Tuning a nanobody against an Actinomycetes esterase

A phenylalanine on one of the target's helices offers its ring to an approaching binder, in a site that mixes greasy side chains with acidic ones. The target is a GDSL-type esterase/lipase family protein from Actinomycetes, and the binder is a 117-residue nanobody. Every structure and binding outcome here is a computed prediction, with no assay behind it.

Target: RYGNSFDKTIRTKTYPAIVKSLRAVHKKAPHARVAILTYPWILPKKTGCFPSMPVAKGDVPYLRNEQATLNSAVVRAAKKTHSVAVNLNGVSNGHDACKKAGVRWIEPVIGGSNPVIVHPNPLGERRMAKQAEKVLHLH

Starting nanobody: EVQLVESGGGLVQPGGSLRLSCVGSGRVLEDYTVGWYRQAPGQEPEFLARIETDGEINYADSVKGRFTISRDLAKSTVYLQMDYLKPEDTAVYYCNARNILIFFFAWGQGTQVTVSS

Computed backbone of the complex, before any changes:
Amino acid sequence: RYGNSFDKTIRTKTYPAIVKSLRAVHKKAPHARVAILTYPWILPKKTGCFPSMPVAKGDVPYLRNEQATLNSAVVRAAKKTHSVAVNLNGVSNGHDACKKAGVRWIEPVIGGSNPVIVHPNPLGERRMAKQAEKVLHLH
Amino acid sequence: EVQLVESGGGLVQPGGSLRLSCVGSGRVLEDYTVGWYRQAPGQEPEFLARIETDGEINYADSVKGRFTISRDLAKSTVYLQMDYLKPEDTAVYYCNARNILIFFFAWGQGTQVTVSS
């Protein structure tokens, strides 16, 4: 299955790299509050939207779980480095790329560039900023 | 940046073989999970095989024993060797590359495979 190699990569490479990056930010700006955001869900839990998101239906739950593992590593790295984690898992649920315009926070892959890095649309950006303000107690 | 081009499709008799190629441009494919899918008209897309960044390989039960995925990282190419082809294998075959850690997706244009007498 997917899980072993990808989970190993997160544990052995991705998590340490995030920790290193957060420590570097703290060193360069020792008096700043440092926050890191998880990513909004890009896929739903079960049923995807091929071909808009070009992921076979059997892979959707697996990739959803791998994003959960990645997001957990971000949160743990924030704790390790005394940074603030802005965790989007709760608020972004139901706003993945397979939802309708006006609901989704992430634009689907098809209809855009190939290749693509999947990233938030304007609605997603506003909602992520709102969650960051809430977590950081900003007005 | 990876751009993908499939080739090797065509018309073949039942019981025959084809080798599909998926050539990636730009960065080496070793950083990506690369997979093969197919879609026949009016059907849902079907996963066939994938090769992970560490070389771990997975096949769909429907093609296990007949199809073999492999890669040549020096040529930035992933192959799908298809043996004992059946009319039911007729479809457009696509490769894709993804890296969920950076939310990256790429796919090829597709190559037609037709298995017919």

Numbering runs sequentially along each chain, without an antibody scheme. At the start, the binder's CDR3 loop rests I100 and L101 on that phenylalanine, F6, and pairs R98 with target D59. CDR2 and the framework add further contacts. Each design mutates the template, meaning the best design so far.

After the F103Y and F104Y mutations, does binding go down? Prediction: no, it goes up. Both CDR3 rings gain a hydroxyl. Y103 now hydrogen-bonds to target Q67, and Y104 reaches target I117 as well as P115. Either could be helping, and both enter the template.

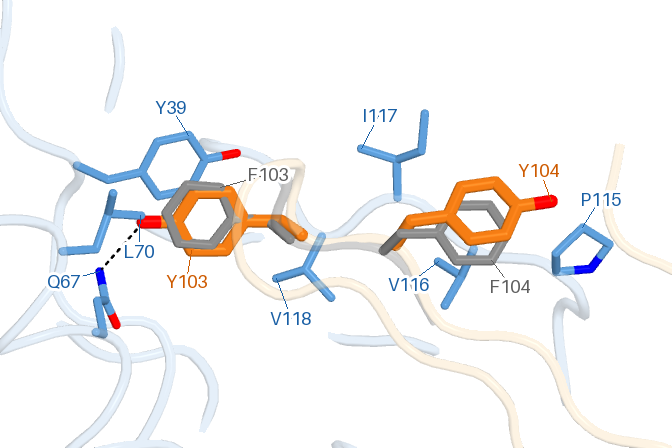
F103Y and F104Y, old side chains gray and new ones orange, with target Q67, P115 and I117 in blue. Here and below, any dashes link polar atoms that lie close in one sampled model; a bond that most other predictions lack is treated as absent in the text.

Would I100L and L101F strengthen the binder's grip? Prediction: yes, they strengthen it. In CDR3, L100 adds target Q67 to its contacts. F101 keeps target F6 and L70 and extends to T9, I10 and T14, so the larger ring may cover this helical surface better. Both mutations stay.

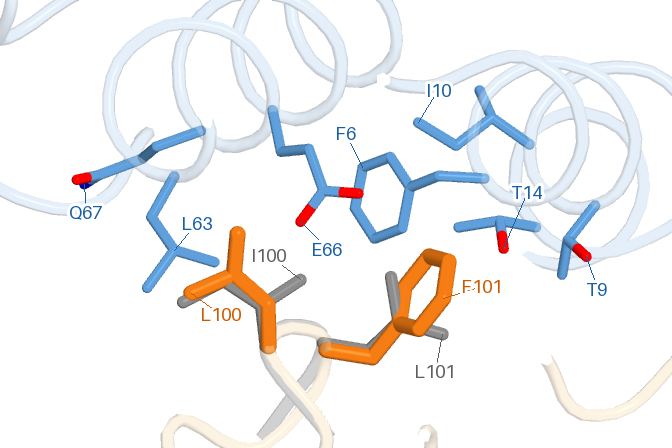
I100L and L101F beside target F6, T9, I10, T14 and Q67.

If the binder carried N58W and Y103S, would binding get stronger? Prediction: no, it would weaken sharply. W58 in CDR2 settles against target Y2 and G3, but little S103 lets go of target I42. Losing the ring plausibly outweighs any gain in CDR2.

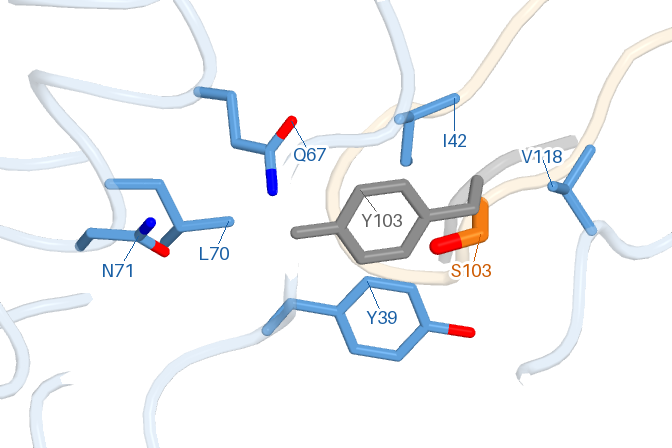
Y103S near target Y39, I42 and V118.

After the A106N mutation, does binding drop? Prediction: yes, a long way. This CDR3 alanine sits against target P115, whereas asparagine only grazes target G112 and N114, and the binder shifts. The larger, polar side chain seems a poor fit.

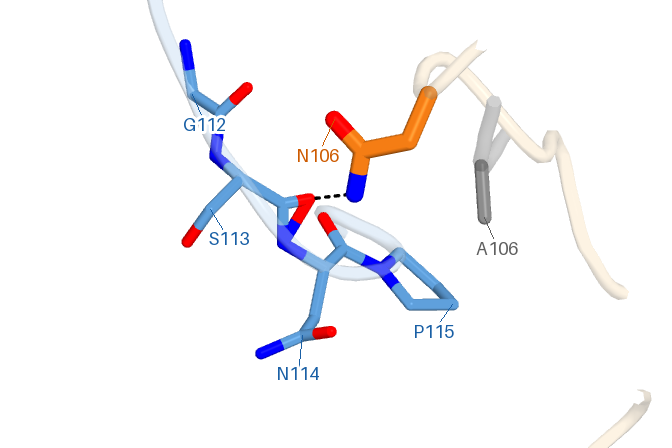
A106N beside target G112, N114 and P115.

Would R98E tighten the grip? Prediction: no, it weakens it greatly. The CDR3 arginine forms a salt bridge with target D59 and leans on target L63. With glutamate, the binder cannot be placed reliably, probably because one acid would face another.

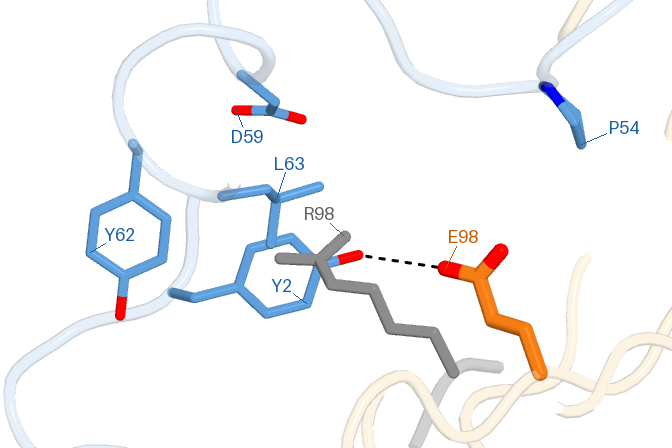
R98E with target D59, Y62 and L63.

If the binder carried R98K and F101D, would it bind more strongly? Prediction: no, much more weakly. Lysine preserves the bridge to target D59 but loses target L63. D101 retains only target F6 from the ring's broad footprint, and a charge likely suits that greasy patch badly.

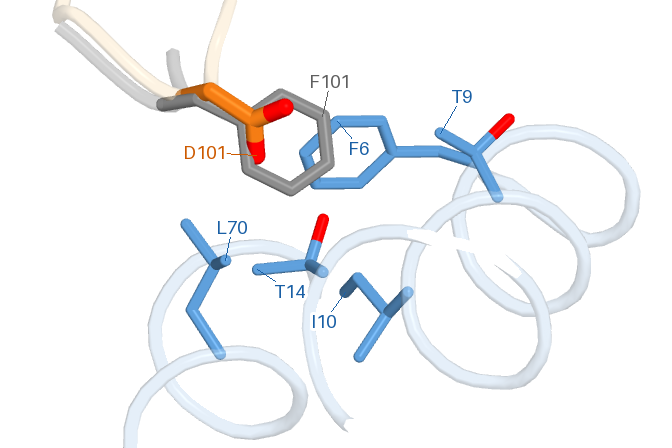
F101D among target F6, I10, T14 and L70.

After the N58I mutation, does binding fall? Prediction: no, it rises. The asparagine only brushes target R1, while isoleucine lies against target Y2 and G3, suggesting that nonpolar bulk helps here. Binder R50 also trades its bridge with target D59 for a hydrogen bond to the backbone of target Y2. This design becomes the template.

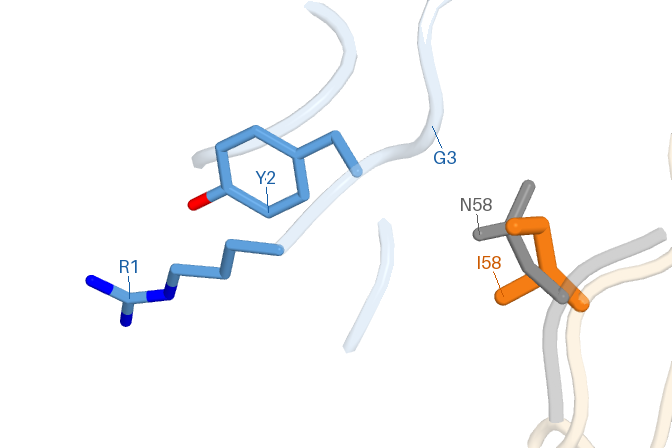
N58I next to target R1, Y2 and G3.

Would N99K and F105P strengthen the hold? Prediction: yes, they do. The local contacts hardly explain it. In CDR3, K99 just skims target F6, while P105 keeps only target V55 and, lacking an amide hydrogen, loses the backbone bond to target V116. The benefit may come from the binder's shift in position, which lets R98 pair with target E66 and E52 hydrogen-bond to target S5. Both mutations carry forward.

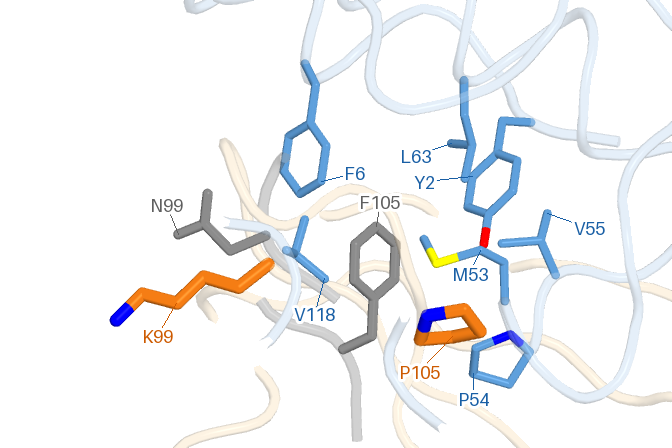
N99K and F105P with target F6, P54 and V55.

If the binder carried R50S and L100G, would binding improve? Prediction: no, it would weaken severely. In the template, R50 in CDR2 holds target R1 and Y2, and L100 covers target F6, T9 and I10. Trimming both side chains leaves no dependable arrangement of the complex.

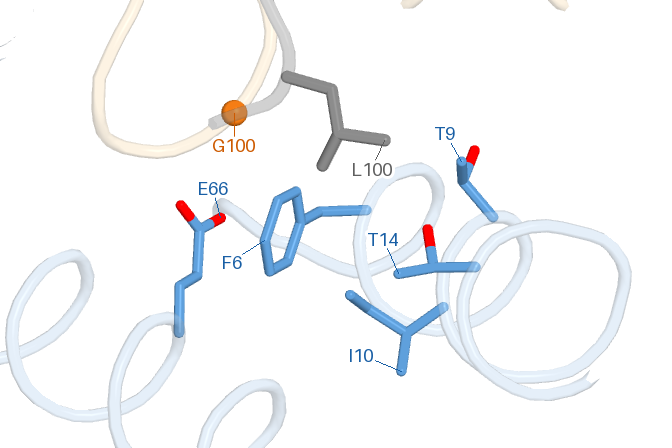
L100G beside target F6, T9 and I10.

After the L100I and P105F mutations, does binding go down? Prediction: yes, steeply. Both restore starting residues. F105 regains its backbone bond to target V116, but I100 reaches only target F6, and the binder moves, parting I58 from target Y2. The recovered bond apparently cannot offset the losses.

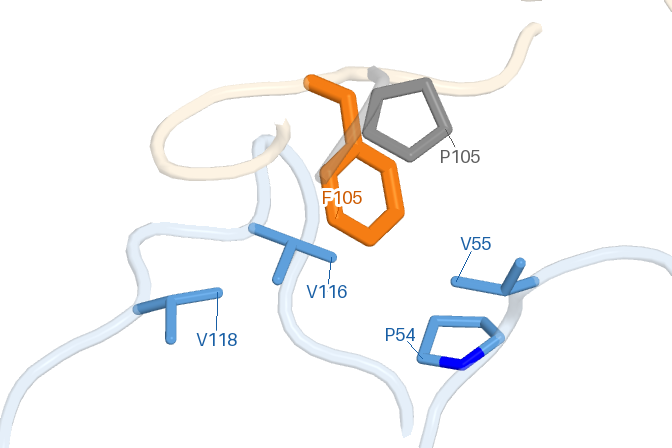
P105F near target P54, V55 and V116, with the old binder laid onto the new pose.

Would L100P and Y103F strengthen the grip? Prediction: no, they weaken it. P100 gives up target T9 and I10, while F103 exchanges target L63 for L70. Either change could contribute.

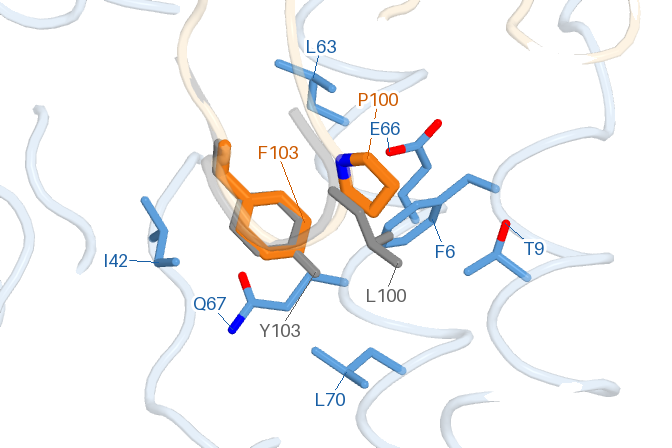
L100P and Y103F with target F6, T9, L63 and L70.

If the binder carried F101T, would binding get stronger? Prediction: no, it would weaken. The ring rests on target T14 and L70 in this template. Threonine finds no lasting partner, presumably because it is too short.

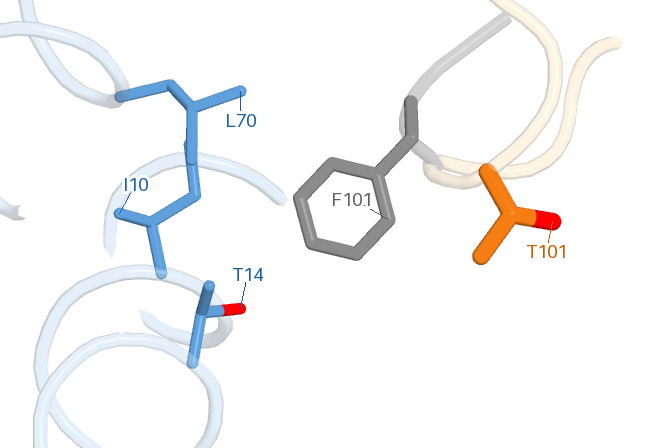
F101T near target I10, T14 and L70.

After the Y103F mutation alone, does binding decline? Prediction: yes, it does. Both rings touch target I42, L63, E66 and Q67, so the contacts do not explain why the hydroxyl matters.

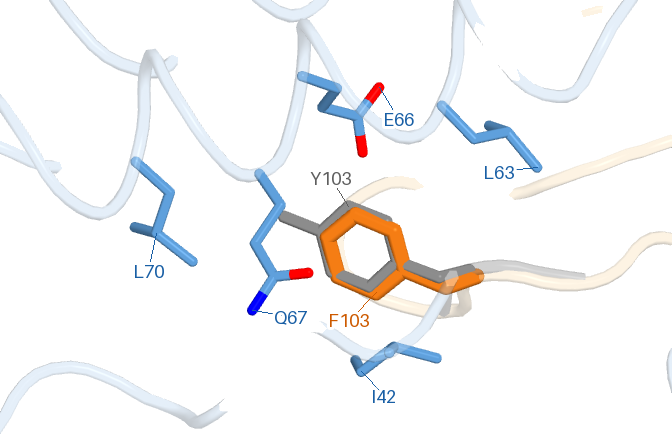
Y103F among target I42, L63, E66 and Q67.

Would L100F and Y104F firm up the hold? Prediction: no, they loosen it. F100 picks up target S5 but loses I10, and F104 adds target I117. A poorer fit at 100 or the missing hydroxyl at 104 could be responsible.

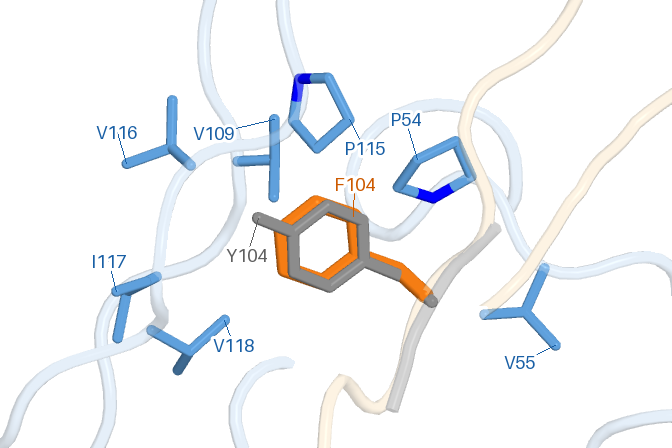
Y104F beside target P54, V109, I117 and V118.

If the binder carried I58L and Y103R, would it bind more tightly? Prediction: no, far less tightly. L58 slips off target R1 and Y2, and R103 keeps none of the tyrosine's contacts. The binder shifts, and R98 loses its bridge to target E66.

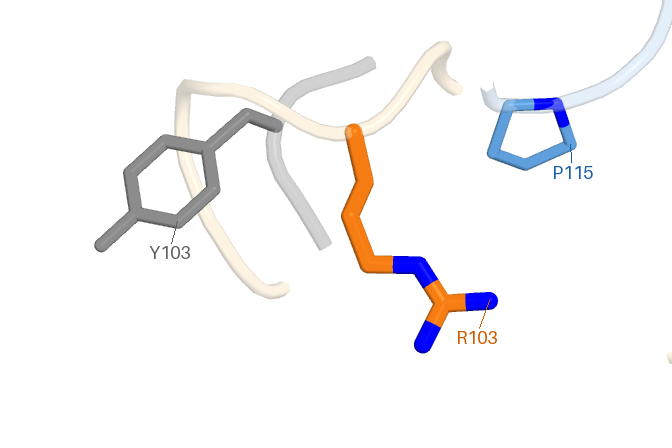
Y103R and target P115, with the old binder laid onto the new pose.

After the D54Y and Y103R mutations, does binding drop? Prediction: yes, heavily. Y54 in CDR2 keeps target S5 and adds K8, but R103 again finds no stable contact, and the bridge to target E66 breaks again. The repetition suggests that a flexible, charged chain cannot replace this ring.

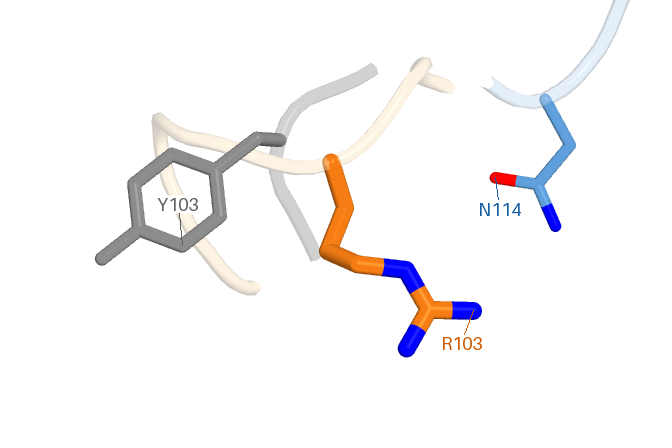
Y103R and target N114, with the old binder overlaid on the new pose.

Would L100A and Y104F strengthen binding? Prediction: no, they weaken it greatly. F104 keeps the tyrosine's partners, target P54, V109 and V118, while A100 loses target T9 and I10. The earlier design with Y104F suffers less, which points toward the small alanine.

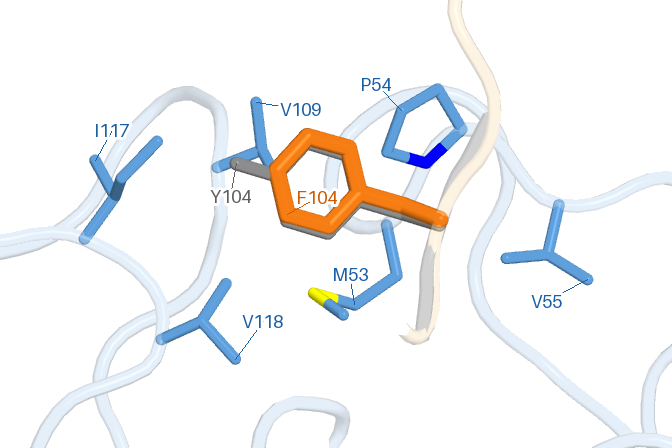
Y104F with target P54, V109 and V118.

If the binder carried K99W and Y104V, would binding get stronger? Prediction: no, it would be far weaker. W99 gains no steady partner, V104 falls short of target V118, and binder P105 leaves target V55. Lost packing on these loops is a plausible cause.

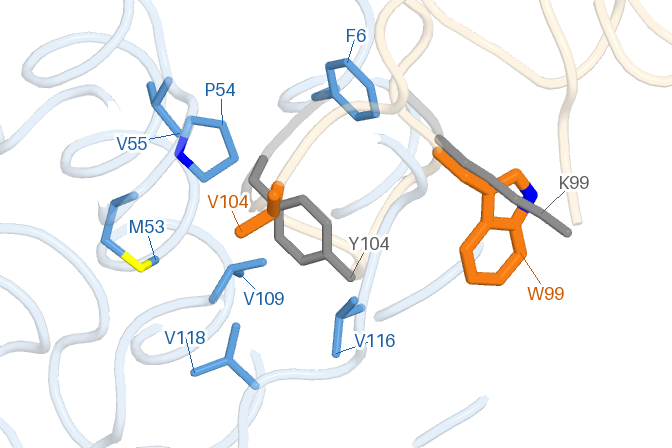
K99W and Y104V with target F6, V55, V109 and V118.

The best design overall is the template carrying N58I, N99K, I100L, L101F, F103Y, F104Y and F105P. It is predicted to bind far better than the start, with a confidently modelled interface.

Final nanobody: EVQLVESGGGLVQPGGSLRLSCVGSGRVLEDYTVGWYRQAPGQEPEFLARIETDGEIIYADSVKGRFTISRDLAKSTVYLQMDYLKPEDTAVYYCNARKLFIYYPAWGQGTQVTVSS

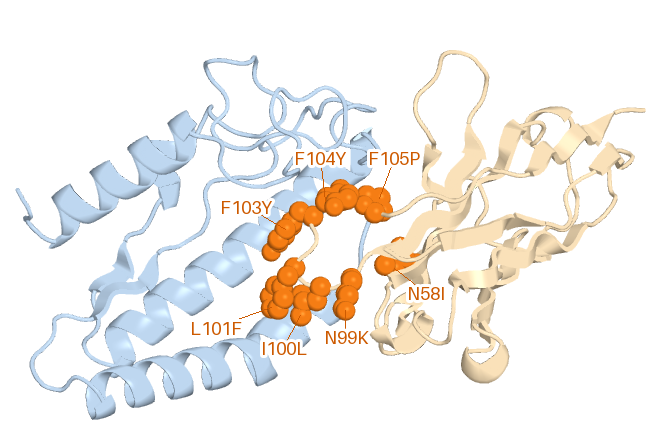
The final complex, target pale blue and binder pale orange, with side chains that differ from the start as orange spheres.

So what does this target want? The predictions favor a CDR3 that covers its helices with substantial side chains: leucine at 100 on target F6, T9 and I10, phenylalanine at 101 on target T14 and L70, and tyrosine at 103 among target I42, L63, E66 and Q67. They also favor arginine at 98, facing the target's acidic residues.

On the target's loops, the preferred binder has tyrosine at 104 and proline at 105 (alongside lysine at 99), though these are only tested in paired mutations. In CDR2, isoleucine at 58 joins R50 against target R1 and Y2. The changes to avoid, by these predictions, are an acid at 98, a small residue at 100, a short polar residue at 101, serine or arginine at 103, and asparagine at 106.